The target is a protein from Rhizoctonia solani annotated as proto-oncogene tyrosine-protein kinase ROS, or possibly one domain of it: MDQSIRWAAPELLEGREAPTDKGDIYSLGMTILEVLTGSQPYAGIDALTALENIISGKLPERPEKYLPSGSKPADLLWSLLNDCWAYDPQQRPAAAKVQDKLGSLVAKFTQEFSAGV

The starting design is a 66-residue minibinder: MFAALFAFLFRDEGEEGFEERAEVMREILIDRRDALIAEGRADSPSVRTLELMIDALEEEIEARRQ

Structure prediction before any mutation:
Amino acid sequence: MDQSIRWAAPELLEGREAPTDKGDIYSLGMTILEVLTGSQPYAGIDALTALENIISGKLPERPEKYLPSGSKPADLLWSLLNDCWAYDPQQRPAAAKVQDKLGSLVAKFTQEFSAGV
Amino acid sequence: MFAALFAFLFRDEGEEGFEERAEVMREILIDRRDALIAEGRADSPSVRTLELMIDALEEEIEARRQ
Repeated sequence: MDQSIRWAAPELLEGREAPTDKGDIYSLGMTILEVLTGSQPYAGIDALTALENIISGKLPERPEKYLPSGSKPADLLWSLLNDCWAYDPQQRPAAAKVQDKLGSLVAKFTQEFSAGV
Repeated sequence: MFAALFAFLFRDEGEEGFEERAEVMREILIDRRDALIAEGRADSPSVRTLELMIDALEEEIEARRQ
């Protein structure tokens, strides 16, 4: 774990819960952010402050270089990530919903990419 | 399933930048999958999602090498 604090859901870090599927969804969202940016969550923020942000529900900044505001697929992906990071685990999407939304985004990205006519 | 997502993410990369970034992405996904498995979470639905993402990334890497 414990080099993994930045990926962990607040209920896991506070010791209120053992790992759950909903905690895994939170971590999945952080992993997707890491893939997009090539950097750990809360890049440039020290470990103690990052922990405080997670516990208080302060989310990572939107990486505008990779997810520019005004791009509909990028807005949808960012919205999905924020859903994965819902403070209340019961508000987080199930994995099947994440897969479904990512699949929809793939079609939308493909349409925009190809529609350059 | 996810191939177009990675194609979009790599749209501005040259061949040299693409390979470096693709390897970092692959490593990130594999490391997360393996960490879940090592914690006894192999049955987590998130492991399946990571596997689908890894497969799609590997397909995009192969497509761009051709």

The binder meets the site with three helices and a loop. On helix 1, F2, A4, L5 and F8 cover a hydrophobic patch formed by target L102, V106 and F109. Helix 2 gathers M25, I28 and L29 around target V35, flanked by two arginines, R21 and R32. The following loop presents R41 and S44 to an acidic patch at target D21 and D24, and helix 3 lies against target L28, I32 and Q99. All structures and outcomes here are computational predictions, judged by a computed interface score rather than measured by experiment.

The first round, L29→V, is level with the starting design by the score. Leucine rests against target V35, whereas the shorter valine only grazes V35 and T31, so this position appears to tolerate some loss of bulk. The starting sequence remains the working design, meaning the best so far and the basis of the next round.

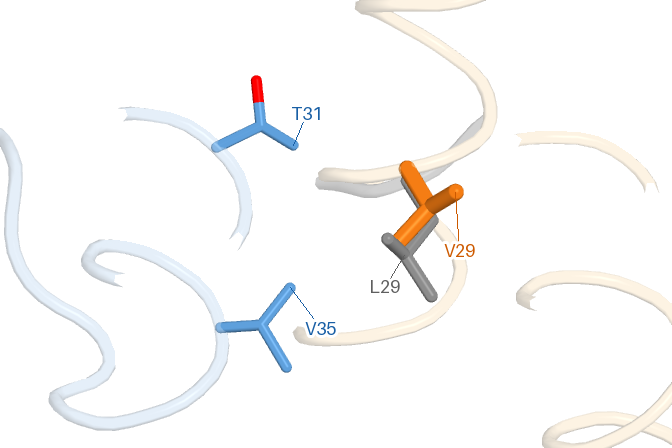
L29→V beside target T31 and V35, with the old side chain in gray, the new one in orange and target residues in blue. Only one of the repeated predictions is pictured each time, with dashes for its possible hydrogen bonds; a bond that most other predictions lack is treated as absent in the text.

In round 2, S44→Q is inferior by the score and is set aside. The serine's hydrogen bond to target D24 gives way to a marginal contact, and binder R41 loses both its salt bridge to target D21 and its contact with T20. Glutamine can also donate hydrogen bonds, but it is probably too long for this loop's geometry.

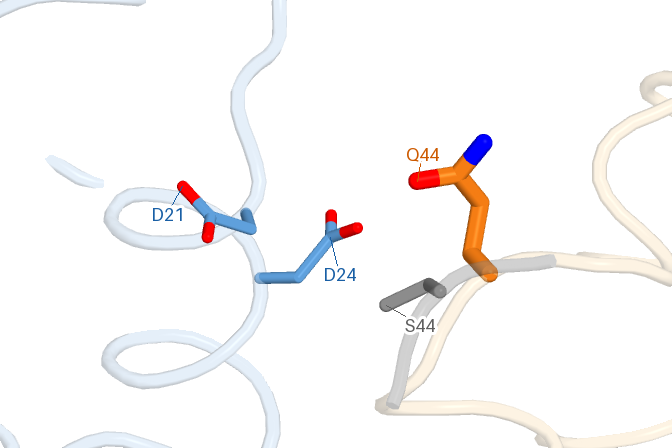
S44→Q with target D21 and D24.

Round 3 combines D31→R + M53→L and is superior by the score. Neither residue at binder position 31 makes a steady target contact in this comparison. At 53, methionine's packing against target I32 becomes a light touch on I32 and L102. Elsewhere, binder F2 gains target Q99 and G103, and R41 gains a hydrogen bond to the target's P19 backbone, while P45 leaves target A95. The binder may have settled differently, but neither substitution can be credited alone. Both are carried forward.

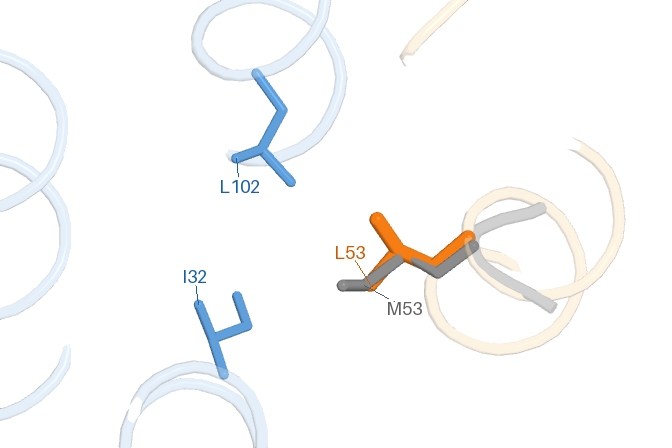
M53→L with target I32 and L102.

With F8→W + M25→I, round 4 is superior by the score and becomes the working design. Phenylalanine contacts only target F109, while tryptophan keeps F109 and also reaches L67, P73 and A74. Isoleucine sits against target V35 as methionine did. Burial of more nonpolar surface by the larger indole ring is a plausible explanation, although the two substitutions are not tested separately.

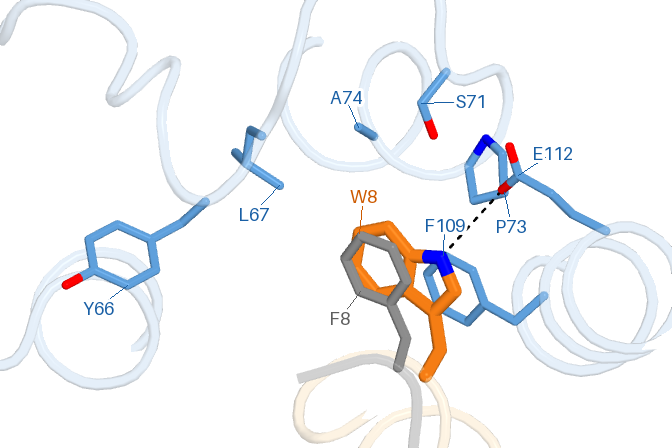
F8→W among target residues including L67, P73, A74 and F109.

Round 5 introduces I28→L, which is far inferior by the score and is discarded. Isoleucine contacts target E34 and V35, but leucine retains only E34. Binder R41 also loses its hydrogen bond to target P19 and its packing against D24. Since the two side chains are isomers, the result suggests that branching close to the backbone matters here.

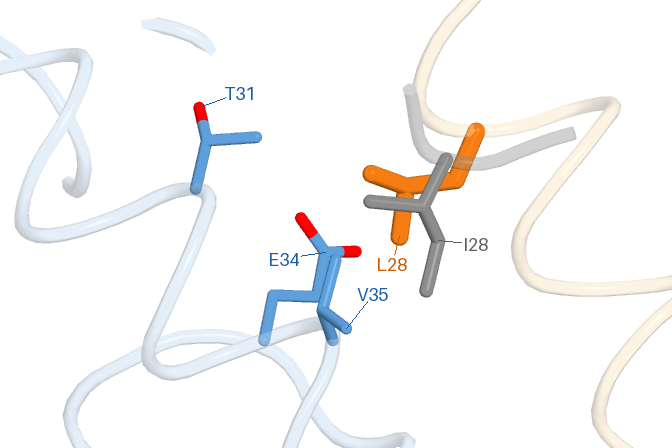
I28→L with target T31, E34 and V35.

M1→S, in round 6, is superior by the score and joins the working design. Both methionine and serine merely brush target V106 from the binder's N-terminus, so the contacts do not explain the gain.

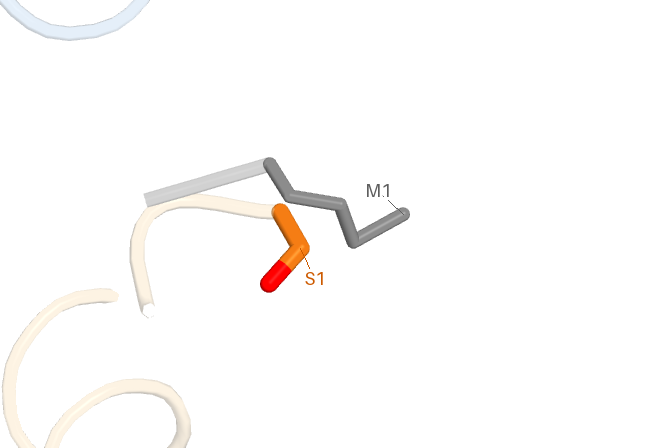
M1→S, with no target residue near enough to be drawn.

In round 7, R41→D is far inferior by the score and is not kept. Arginine forms salt bridges with target D21 and D24, hydrogen-bonds to the backbone of P19 and lies along P19, T20 and D24. Aspartate gives all this up and places a negative charge near D24, where it is presumably repelled. Binder S44 and L52 also lose their respective partners, target D24 and Q99, although L9 gains target L36.

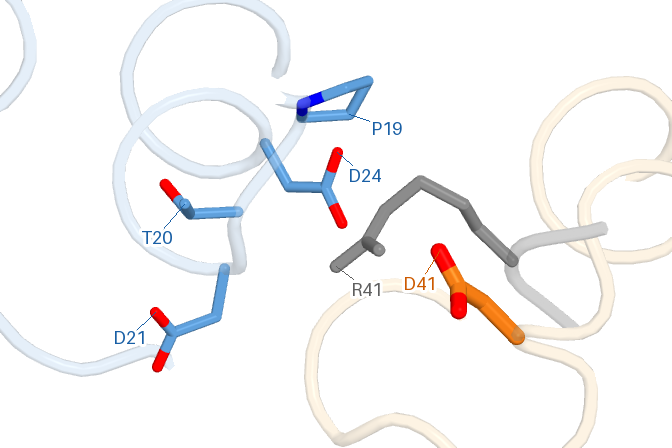
R41→D with target P19, T20, D21 and D24.

Round 8 tests R41→Q, and this too is far inferior by the score. Neutral glutamine scarcely reaches target D24. Binder S46 takes over the hydrogen bond to D24 from S44, while F2 loses target Q99 and I28 loses target V35. Repulsion alone therefore cannot account for both results at position 41. The site seems to need arginine's positive charge and reach, and R41 stays.

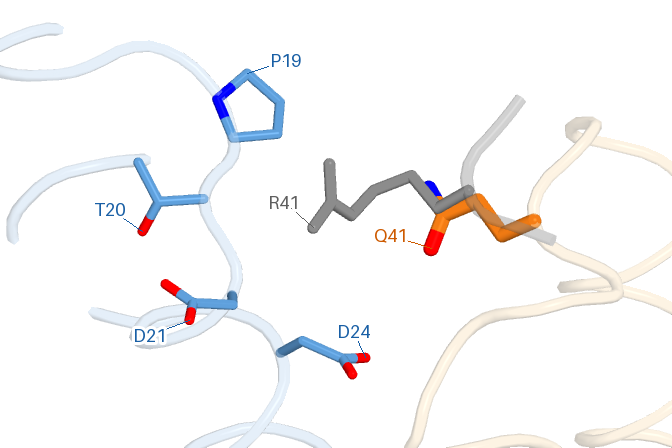
R41→Q with target P19, T20, D21 and D24.

The pair F2→Y + P45→V makes round 9 far inferior by the score, and neither is retained. Tyrosine hydrogen-bonds to the backbone of target Q99 and keeps G103, but lacks phenylalanine's packing against Q99 and L102. Valine contacts target A95 where proline contacted D21, and binder R41 loses its hydrogen bond to target P19 and part of its packing. Either substitution could be responsible.

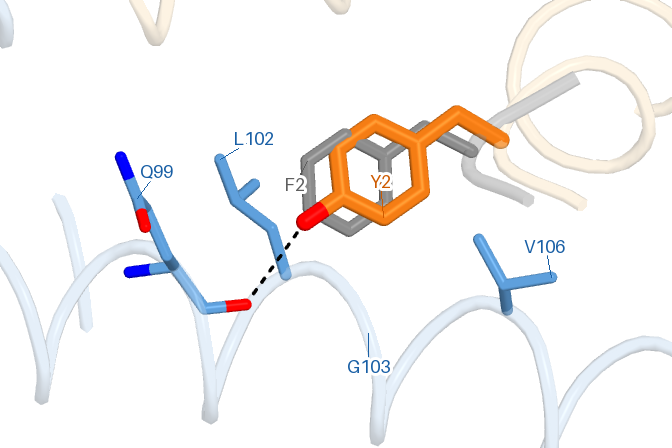
F2→Y with target Q99, L102, G103 and V106.

Round 10, P45→V + S46→A, is far inferior by the score and is dropped. Valine again exchanges target D21 for A95, while alanine settles against target D24, which serine only skimmed. Binder R41 once more loses its hydrogen bond to target P19 and its contact with T20. The repeated pattern suggests that proline, at the start of helix 3, helps position the preceding loop, though P45→V is never tested alone.

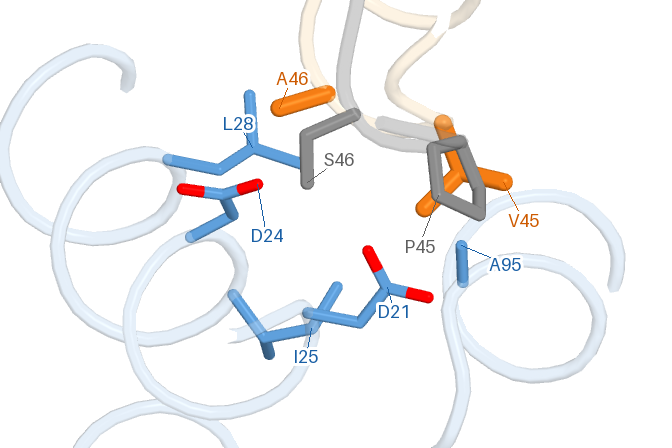
P45→V + S46→A with target D21, D24, I25, L28 and A95.

In round 11, I28→E is far inferior by the score, so isoleucine remains. Glutamate still touches target E34 but loses V35, and it brings two negative charges together. Other contacts shift in both directions, with helix 1 gaining some and binder R21 losing target Y66. Repulsion probably adds to a loss of fit against V35 like that seen with leucine.

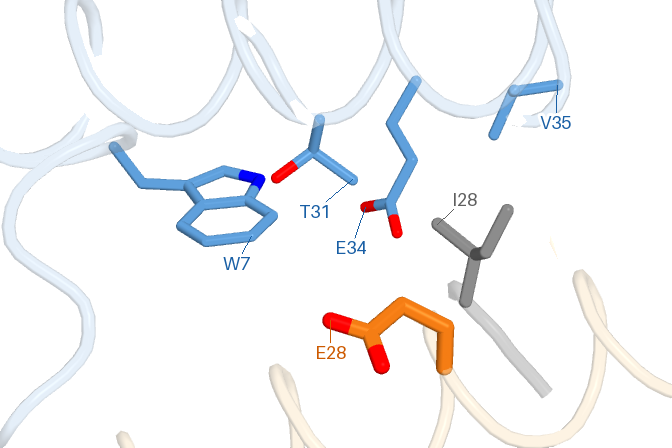
I28→E with target W7, T31, E34 and V35.

Round 12 makes A7→E + A35→E and is about equal by the score, leaving the working design unchanged. Neither alanine has a consistent target contact. Binder E7 just reaches target F113 and E35 remains clear of the interface, which may be why the added charges are tolerated.

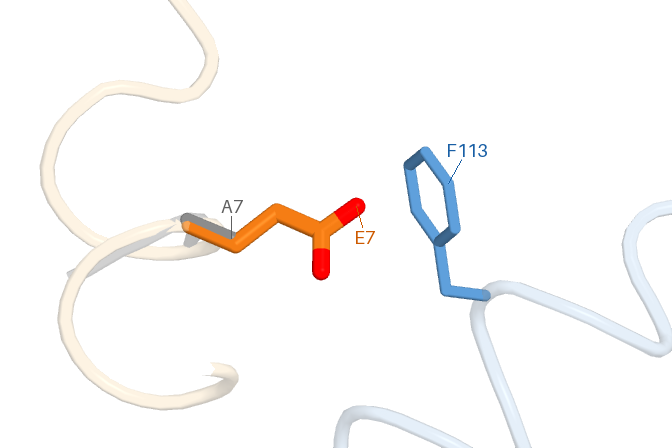
A7→E with target F113.

R21→L + I28→M, in round 13, is far inferior by the score and is rejected. In the working design, R21 hydrogen-bonds to the backbone of target L36 and leans on Y66, while I28 covers target E34 and V35. The variant cannot be placed reliably on the target, so its contacts are unknown. A leucine side chain cannot supply that hydrogen bond, but the change at 28 may be just as costly.

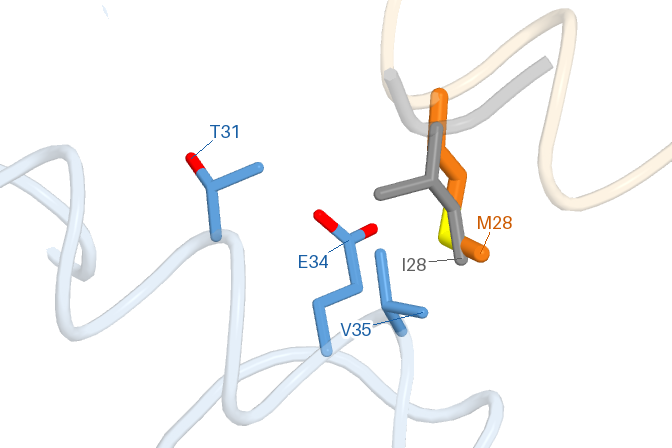
I28→M with target T31, E34 and V35.

Round 14 applies R21→L + R32→L, which is far inferior by the score and is not adopted. Along with R21, it removes the arginine that lies against target T31, and no dependable binding arrangement emerges. Nonpolar bulk apparently cannot replace both arginines, though their separate contributions are unresolved.

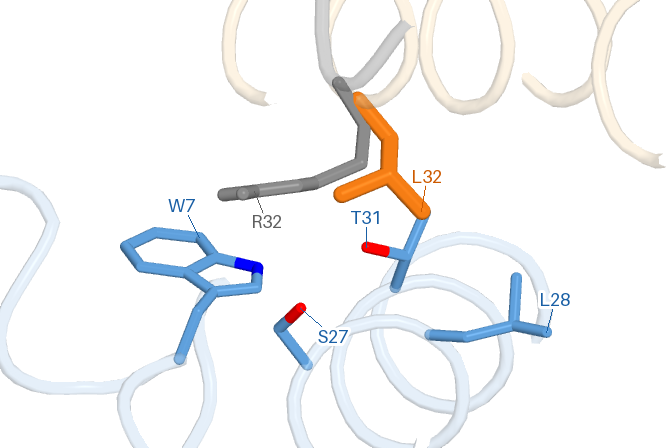
R32→L, with the variant laid onto the earlier design's pose, beside target W7, S27, L28 and T31.

In round 15, R32→I alone is far inferior by the score, and arginine is retained. The variant's position on the target is again uncertain. This isolates R32 as important, more so than its contact with target T31 would suggest. In the starting model it also hydrogen-bonds to T31 and touches target W7, so a short, branched side chain may lack the necessary reach and polarity.

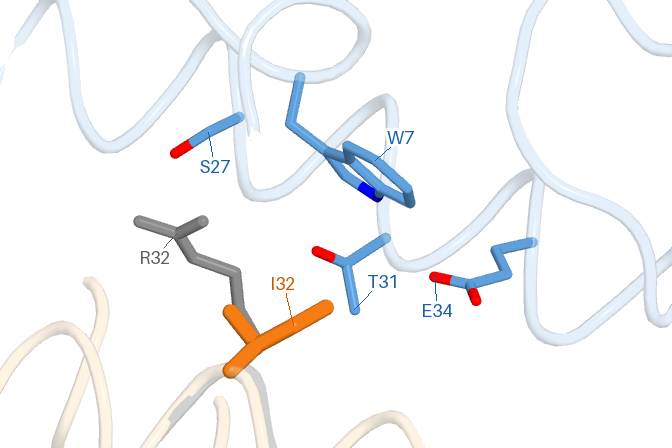
R32→I, with the variant laid onto the earlier design's pose, beside target W7, S27, T31 and E34.

Round 16 pairs R21→F + L53→E and is far inferior by the score, so both are discarded. Phenylalanine cannot reproduce the hydrogen bond to target L36, and glutamate puts a charge where leucine lightly met the nonpolar target L102. Either could do harm, but the modelled complex is too uncertain to show new contacts.

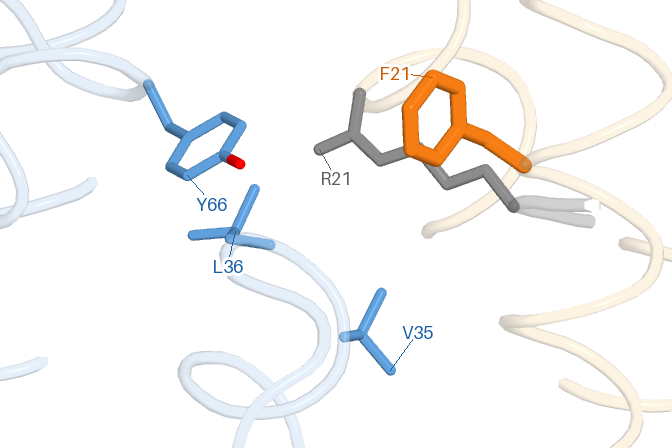
R21→F with target V35, L36 and Y66.

With I25→L + R32→K, round 17 is far inferior by the score and is set aside. The original residues contact target V35 and T31 respectively, whereas the variant has no trustworthy placement. Hydrophobicity and charge are both conserved, which points to isoleucine's shape, arginine's guanidinium group, or both.

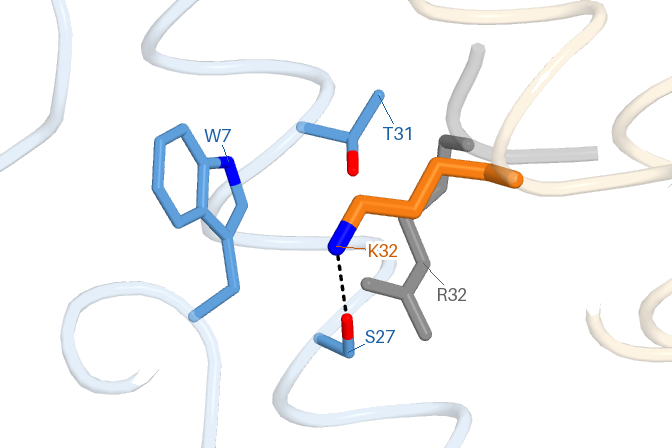
R32→K with target W7, S27 and T31.

The best design overall is that of round 6. It carries M1→S + F8→W + M25→I + D31→R + M53→L and is far superior to the start by the score: SFAALFAWLFRDEGEEGFEERAEVIREILIRRRDALIAEGRADSPSVRTLELLIDALEEEIEARRQ

Its interface is predicted with confidence. In this model binder R31 forms a salt bridge with target E34, a contact that was not steady when the substitution first appeared.

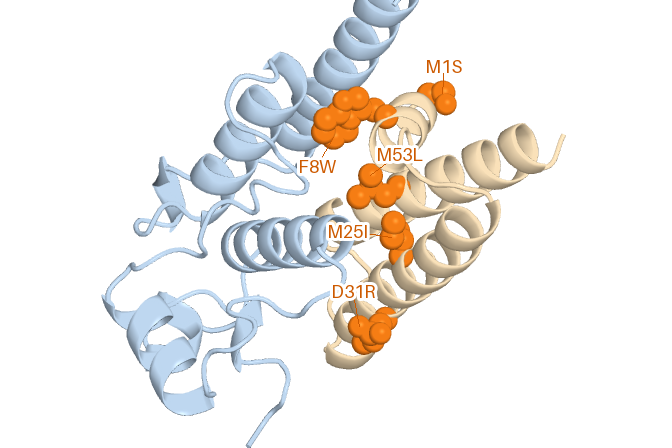
The whole final complex, with the target in pale blue, the binder in pale orange and side chains that differ from the start as orange spheres.

The predictions favor a binder that meets the target's acidic D21 and D24 with arginine at 41, supported by a small hydrogen-bonding serine at 44 and probably proline at 45. Against target T31 to L36, they favor isoleucine at 28 and arginine at 32, with R21 and I25 supported only by paired substitutions. On helix 1, the preferred design has aromatic side chains, with tryptophan at 8 spanning target L67, P73, A74 and F109, and phenylalanine at 2 beside target L102. Binder positions 7 and 35 accept glutamate, and 29 accepts valine. For predicted binding, the changes to avoid are acidic residues facing target D24 or E34, a longer side chain at 44, and replacement of R32 or R41. Even exchanges that look conservative, such as leucine for isoleucine at 28, can be strongly disfavored on this surface.